# Antibody substitutions against a molybdopterin synthase sulfur carrier subunit

The target is the molybdopterin synthase sulfur carrier subunit of unclassified Euryarchaeota.

Target sequence: MGDAVKAWKISILAFGPLREHIGKEKIELSIVTKTTVMDVIKQFNLEKWVELGLKAAIDGNICSLNSILHDGAEIALLPPVSGG

Starting antibody Fv, numbered sequentially along each chain: VH: EVQLQESGPSLVKPSQTLSLTCSVTGDSVTSGRRSWIRKFPGNKLEYMGYISPDGSTYYHPSLKSRISITRDTSKNQYYLQLNSVTTEDTATYYCARGGFKYWGQGTSVTVSS VL: DIVLTQSPATLSVTPGDSVSLSCRASQSVFLLLHWYQQKSHESPRLLIKYATVRLSGIPSRFSGSGSGTDFTLSINSVETEDFGMYFCQQSMTQNKTFGGGTKLEIK

Structure prediction before any mutation:
Amino acid sequence: MGDAVKAWKISILAFGPLREHIGKEKIELSIVTKTTVMDVIKQFNLEKWVELGLKAAIDGNICSLNSILHDGAEIALLPPVSGG
Amino acid sequence: EVQLQESGPSLVKPSQTLSLTCSVTGDSVTSGRRSWIRKFPGNKLEYMGYISPDGSTYYHPSLKSRISITRDTSKNQYYLQLNSVTTEDTATYYCARGGFKYWGQGTSVTVSS
Amino acid sequence: DIVLTQSPATLSVTPGDSVSLSCRASQSVFLLLHWYQQKSHESPRLLIKYATVRLSGIPSRFSGSGSGTDFTLSINSVETEDFGMYFCQQSMTQNKTFGGGTKLEIK
Repeated sequence: MGDAVKAWKISILAFGPLREHIGKEKIELSIVTKTTVMDVIKQFNLEKWVELGLKAAIDGNICSLNSILHDGAEIALLPPVSGG
Repeated sequence: EVQLQESGPSLVKPSQTLSLTCSVTGDSVTSGRRSWIRKFPGNKLEYMGYISPDGSTYYHPSLKSRISITRDTSKNQYYLQLNSVTTEDTATYYCARGGFKYWGQGTSVTVSS
Repeated sequence: DIVLTQSPATLSVTPGDSVSLSCRASQSVFLLLHWYQQKSHESPRLLIKYATVRLSGIPSRFSGSGSGTDFTLSINSVETEDFGMYFCQQSMTQNKTFGGGTKLEIK
């Protein structure tokens, strides 16, 4: 139990049908260290989209769903077919 | 407020090593990916490579034999070294963060005898 | 490498005109396409990320559209401050690439 437990803040951008599922275009979230992109996906009940080929980006760059987030990260959740 | 500032020589002779520094303020150099980009005469932009928060690097294949990107967390700086330069390396060099929202002002480097 | 082809190379307009700038990718980049403005003697400025998301502080006359291989940056009613270079950039691969640019200039 350290003197401080760092809470990281991240933002999540959702596109197409993912935005409709979440109900918002952008969400800010507090996380603990070592939180992954997949952990965020699970928190929003989006696991079925992973089977359909959901892609993610951290700070504009495509990433694995197992990628560990950093403080201030921006996650984009990209459907396999965007409603662009 | 996040700021990036390039520094280094403006003139380098062929076959020498170009060394540039990016000084980071308002953010930790280990927060997010840190990149180098250059702009050639004629407005062509080239992504050179990056160093990740964990220290791993990626380099453009055309530069891989000559490029090194490193950092010093105690100084909150990261660096570009480009070996064996030629006149084709004449460009404006930028440091940039992650998704390229934050860029340095750029530093012009001429490679000439 | 994913090649990004921008057209036209130069676009000459009068302030108040509306314009569209094209970026075509040699293979799908999904929504991982971003737009920058660069004025003379300045660093590039990110305008639009993920094809459609305008950054905070960017005027609403700028908008982006497209997905996959065909992308458009639209400027509704060009203002004098908008003249300069515009670049697209893909981040689908580690070897990120930029388009060759479109110069927006006063007629």

All structures and binding changes described here are computational predictions rather than measurements.

## 1. Heavy-chain G98A and light-chain K96L

Heavy-chain G98, in CDR-H3, grazes target D59 and N61, while light-chain K96, in CDR-L3, hydrogen-bonds to N61. With G98A and K96L, predicted affinity increases, and this candidate becomes the baseline.

A98 keeps the same marginal contacts, L96 only brushes N61, and light-chain Y50 leaves target A57. These contacts do not explain the gain, and neither substitution can be credited individually.

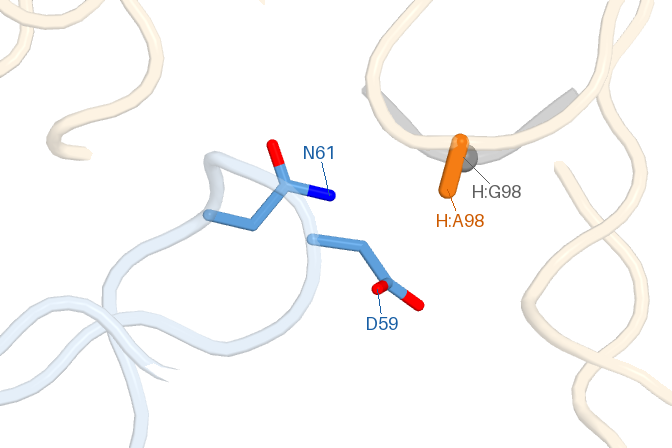
Heavy-chain G98A near target D59 and N61, with the old side chain gray, the new one orange and target residues blue. Each close-up shows one of several predicted models, with close polar atoms joined by dashes; the text counts only contacts that most of the models share.

## 2. Light-chain F30N and N95T

F30, in CDR-L1, rests against target K55, and N95, in CDR-L3, has no persistent target contact. The candidate carrying F30N and N95T is predicted to bind better, so both are retained.

N30 hydrogen-bonds to the backbone of target P79, and light-chain Y50 gains a hydrogen bond to target E74. T95 makes no lasting contact. A small amide able to engage exposed backbone is the likelier source of the gain, although it is not tested alone.

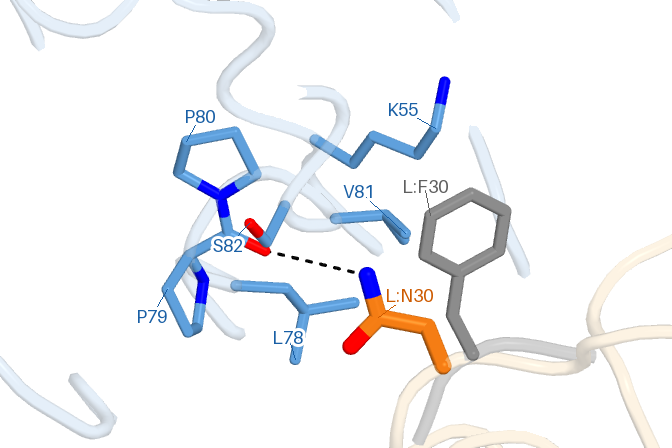
Light-chain F30N with target K55, L78 and P79 among the surrounding residues.

## 3. Light-chain L32Y and M92D

L32, in CDR-L1, packs against target I62 and L78, and M92, in CDR-L3, against target K55. Together, L32Y and M92D are predicted to be severely damaging, and the baseline stands.

No reliable binding pose emerges. Tyrosine may crowd a hydrophobic site, or aspartate may be costly to desolvate, but the effects cannot be separated.

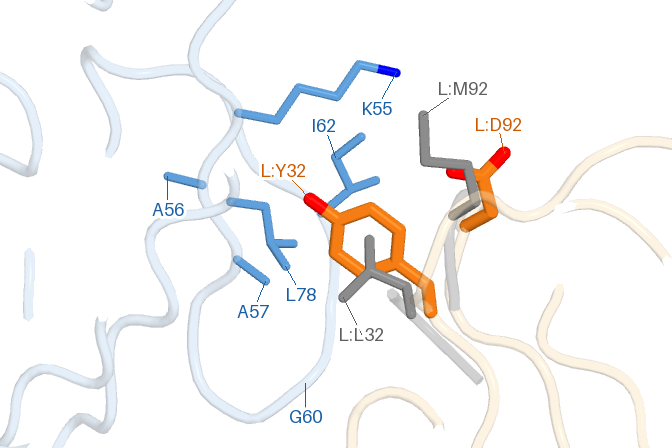
Light-chain L32Y and M92D near target K55, I62 and L78.

## 4. Light-chain S91L

S91, in CDR-L3, hydrogen-bonds to the backbone of target G60, lies against N61 and shares a backbone-to-backbone hydrogen bond with I62. S91L makes the modelled interaction much weaker and is discarded.

Leucine keeps the I62 bond and packs against G60 and N61, while heavy-chain A98 settles against target D59. The hydrogen bond to G60, however, disappears. This loop probably needs a small polar partner, since leucine covers its backbone without satisfying it.

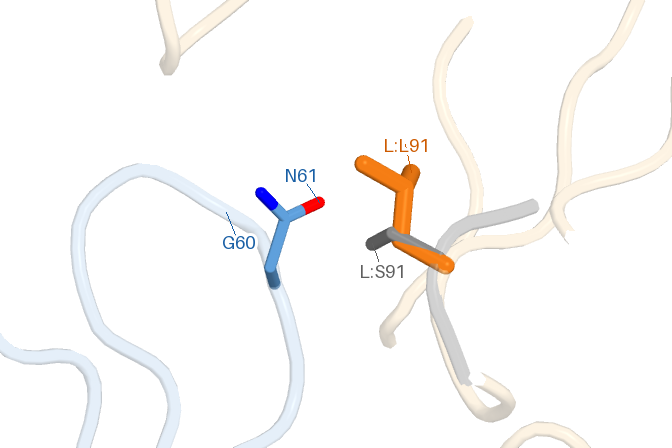
Light-chain S91L beside target G60 and N61.

## 5. Heavy-chain P53L

P53, in CDR-H2, makes no consistent contact with the target. P53L is predicted to be tolerated, with no clear benefit, and is not adopted.

The leucine reaches target H70, but this nonpolar contact apparently adds too little to matter.

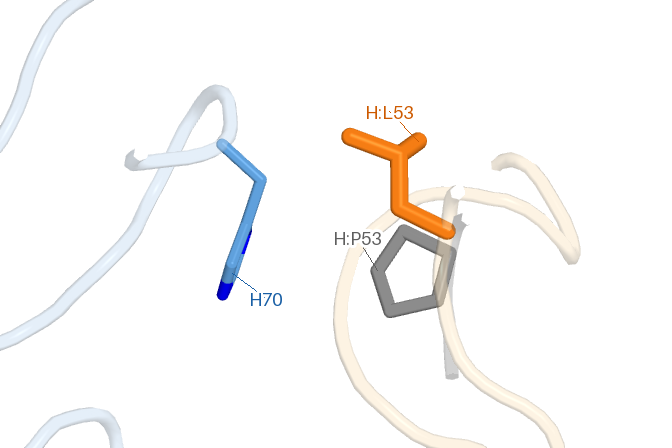
Heavy-chain P53L beside target H70.

## 6. Light-chain L32K

L32K replaces the leucine lying against target I62 and L78 with a flexible, charged residue. Predicted affinity decreases sharply, and the baseline keeps its leucine.

The complex cannot be modelled with confidence. Because the substitution is made alone, it shows that position 32 is sensitive, plausibly because burying a charge between aliphatic side chains is expensive.

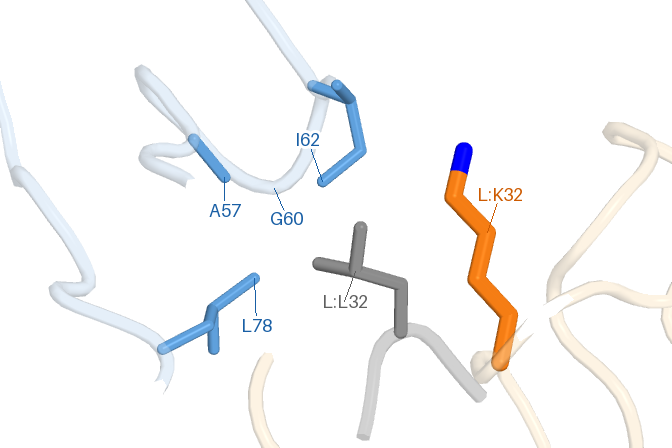
Light-chain L32K among target A57, G60, I62 and L78.

## 7. Light-chain M92F

M92F puts an aromatic ring in place of the CDR-L3 methionine that contacts target K55. Predicted affinity is essentially unchanged, so methionine stays.

F92 packs against target I62 instead, suggesting an even exchange of one nonpolar contact for another.

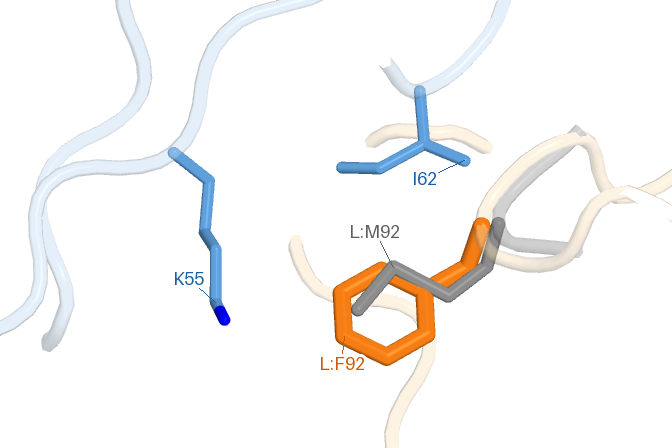
Light-chain M92F with target K55 and I62.

## 8. Light-chain L32F and V53I

L32F enlarges the residue contacting target I62 and L78, and V53I enlarges a CDR-L2 residue resting on target F15. The combination is computed to be unfavorable and is set aside.

I53 still touches F15, and F32 adds target K55 and A57 to its partners. Light-chain Y50 also reaches A57, but loses its hydrogen bond to target E74, while light-chain M92 leaves K55. The extra bulk may displace its neighbors, offsetting the added packing.

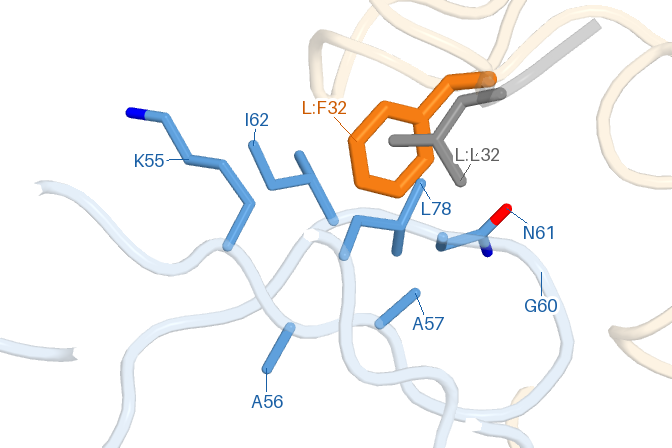
Light-chain L32F near target K55, A57, I62 and L78.

## 9. Heavy-chain G32Y

G32, in CDR-H1, makes only glancing contact with target D59 and H70. G32Y is predicted to be advantageous and joins the baseline.

The tyrosine packs against both residues and hydrogen-bonds to the backbone of target G72. Neighboring heavy-chain S31 also gains a hydrogen bond from its backbone to H70. This single substitution probably fills space that glycine leaves empty, with a ring for packing and a hydroxyl suited to the polar loops.

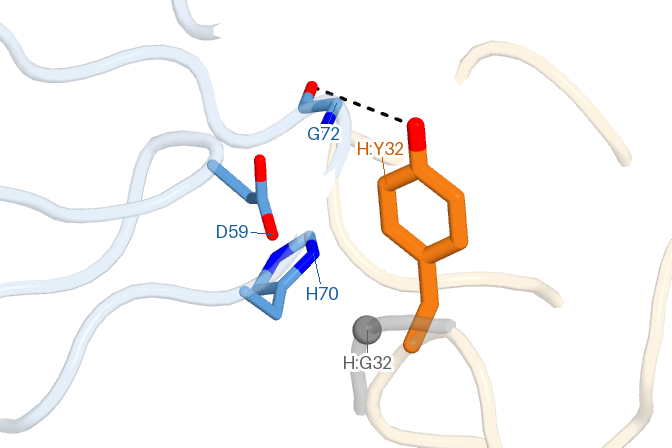
Heavy-chain G32Y with target D59, H70 and G72.

## 10. Heavy-chain S31R

S31, in CDR-H1, engages target H70 through its own backbone. With S31R the modelled interaction stays about as strong, and serine is kept.

Arginine preserves that hydrogen bond and lies against target D71 without a salt bridge. The useful contact here seems to depend little on the side chain.

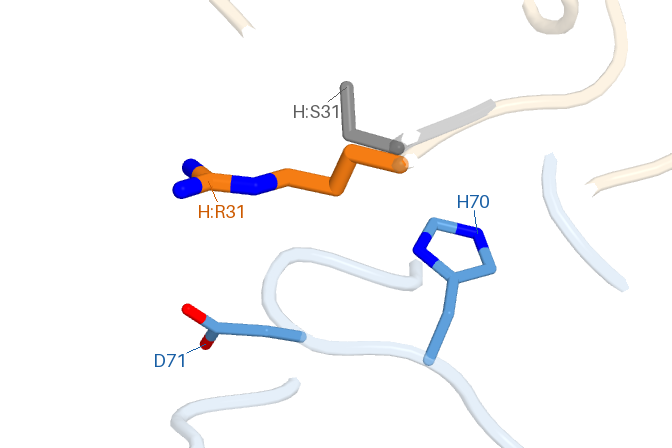
Heavy-chain S31R beside target H70 and D71.

## 11. Light-chain L32M and K49Y

L32 contacts target I62 and L78, and the framework residue K49 forms a salt bridge with target E74. With L32M and K49Y, the candidate is predicted to bind far worse and is dropped.

The prediction yields no dependable pose. Tyrosine cannot supply the charge pairing, and methionine may fit less snugly than leucine, so either could be responsible.

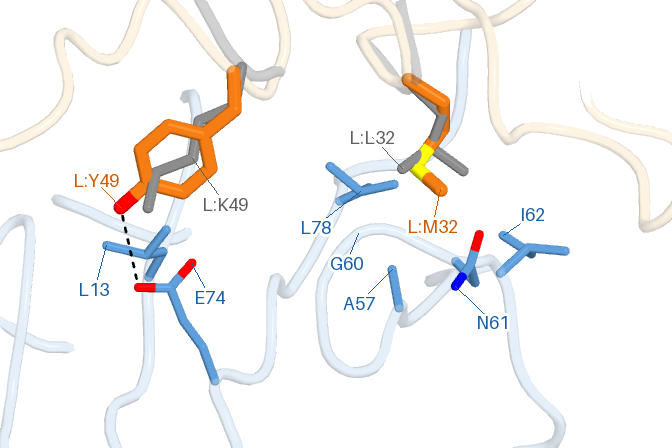
Light-chain L32M and K49Y near target I62, E74 and L78.

## 12. Light-chain S28V and N30P

Within CDR-L1, S28 skims target G83, while N30 packs against target L78 and hydrogen-bonds to the P79 backbone. S28V with N30P lowers predicted affinity, leaving the baseline in place.

V28 has no stable contact, and P30 touches target V81 instead of the earlier partners. Proline cannot donate a hydrogen bond and may also reshape the loop, either of which could contribute.

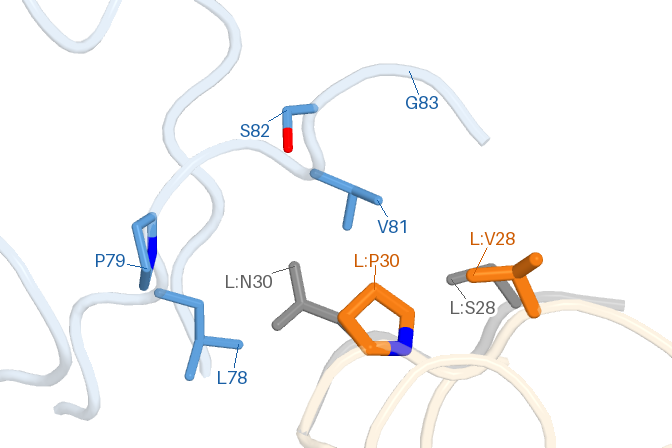
Light-chain N30P and S28V near target L78, P79, V81 and G83.

## 13. Heavy-chain R34W and K101H

Neither R34, in CDR-H1, nor K101, in CDR-H3, regularly touches the target. R34W and K101H are together predicted to be neutral and are not carried forward.

The new side chains likewise make no steady contact, which probably explains why such large chemical changes matter so little.

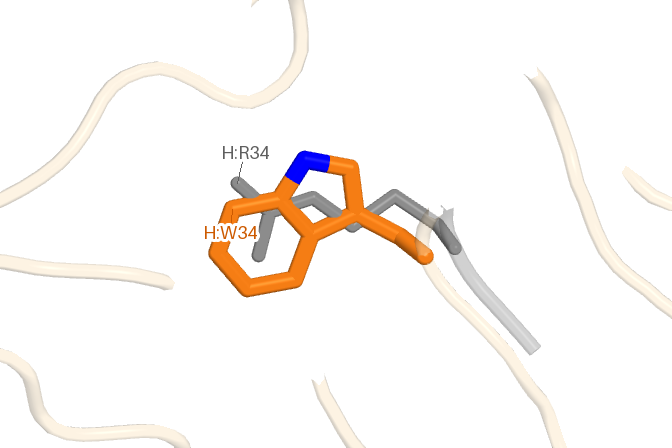
Heavy-chain R34W, with no target residue close enough to be drawn.

## 14. Light-chain N30F and T52I

N30F restores the starting phenylalanine at the position contacting target L78 and P79, and T52I alters a CDR-L2 residue that grazes target F15. The modelled interaction gets weaker, and neither is kept.

I52 packs against F15 and F30 against target K55 and V81, but the P79 hydrogen bond is lost. Candidates 2 and 12 also point toward asparagine at position 30, though each comparison includes a second substitution.

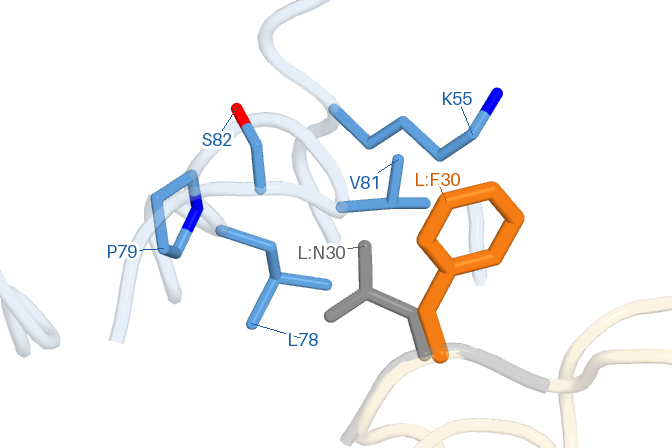
Light-chain N30F with target K55, L78, P79 and V81.

## 15. Light-chain L32M and L96Y

L32 sits against target I62 and L78, while L96, in CDR-L3, only brushes target N61. Combining L32M with L96Y is computed to be strongly unfavorable, and the baseline is unchanged.

M32 extends its contacts to target A57 and N61, Y96 hydrogen-bonds to N61, and light-chain Y50 meets A57. However, Y50 loses its bond to target E74, and light-chain S91 loses both its N61 packing and its backbone bond to I62. The new contacts appear to come at the expense of more valuable ones.

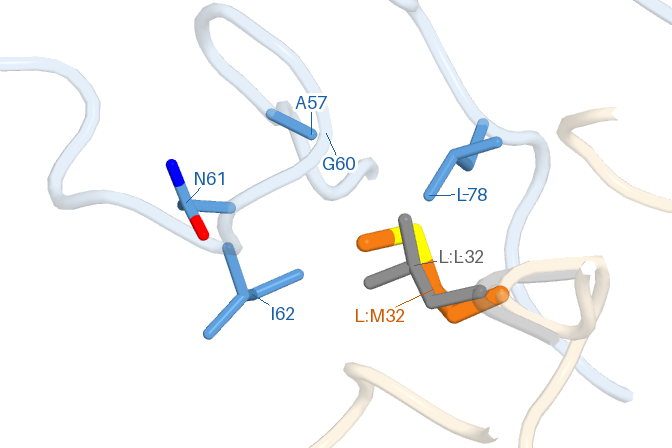
Light-chain L32M among target A57, G60, N61, I62 and L78.

## The resulting design

Candidate 9 is the best overall, combining heavy-chain G32Y and G98A with light-chain F30N, N95T and K96L. It is predicted to bind far better than the starting antibody, with a confidently modelled interface.

Final sequence: VH: EVQLQESGPSLVKPSQTLSLTCSVTGDSVTSYRRSWIRKFPGNKLEYMGYISPDGSTYYHPSLKSRISITRDTSKNQYYLQLNSVTTEDTATYYCARAGFKYWGQGTSVTVSS VL: DIVLTQSPATLSVTPGDSVSLSCRASQSVNLLLHWYQQKSHESPRLLIKYATVRLSGIPSRFSGSGSGTDFTLSINSVETEDFGMYFCQQSMTQTLTFGGGTKLEIK

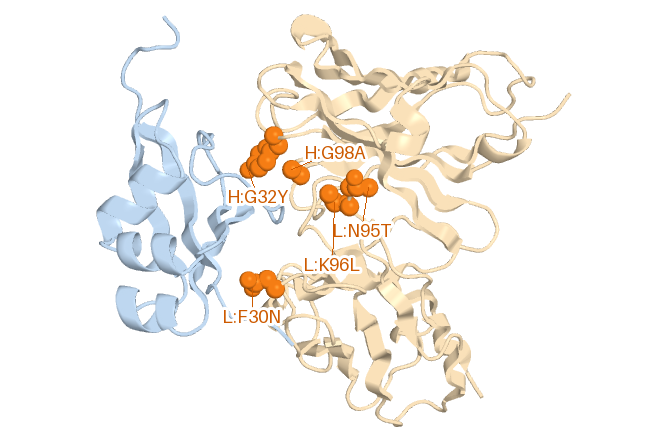
The final complex, with the target pale blue, the binder pale orange and side chains differing from the start shown as orange spheres.

## What the predictions favor

The predictions favor hydrophobic packing on the target's strands and hydrogen bonds to its loop backbones. Light-chain L31, L32, Y50 and V53 cover a surface that includes target L13, F15, I62, A76 and L78, and light-chain K49 and Y50 engage target E74. Leucine is preferred at light-chain position 32: every candidate replacing it is predicted to bind worse, although only lysine is tested alone.

Along the target's loops, the predictions favor a small hydroxyl at light-chain position 91 for G60, an amide at light-chain position 30 for P79, and tyrosine at heavy-chain position 32 for D59, H70 and G72. Light-chain H34 and Y50 also hydrogen-bond to the G60 backbone, and heavy-chain G99 to that of D59.

Heavy-chain positions 31 and 53 and light-chain position 92 tolerate the single substitutions tried without predicted gain. The changes to avoid are charge in the hydrophobic patch and added bulk that sacrifices established hydrogen bonds.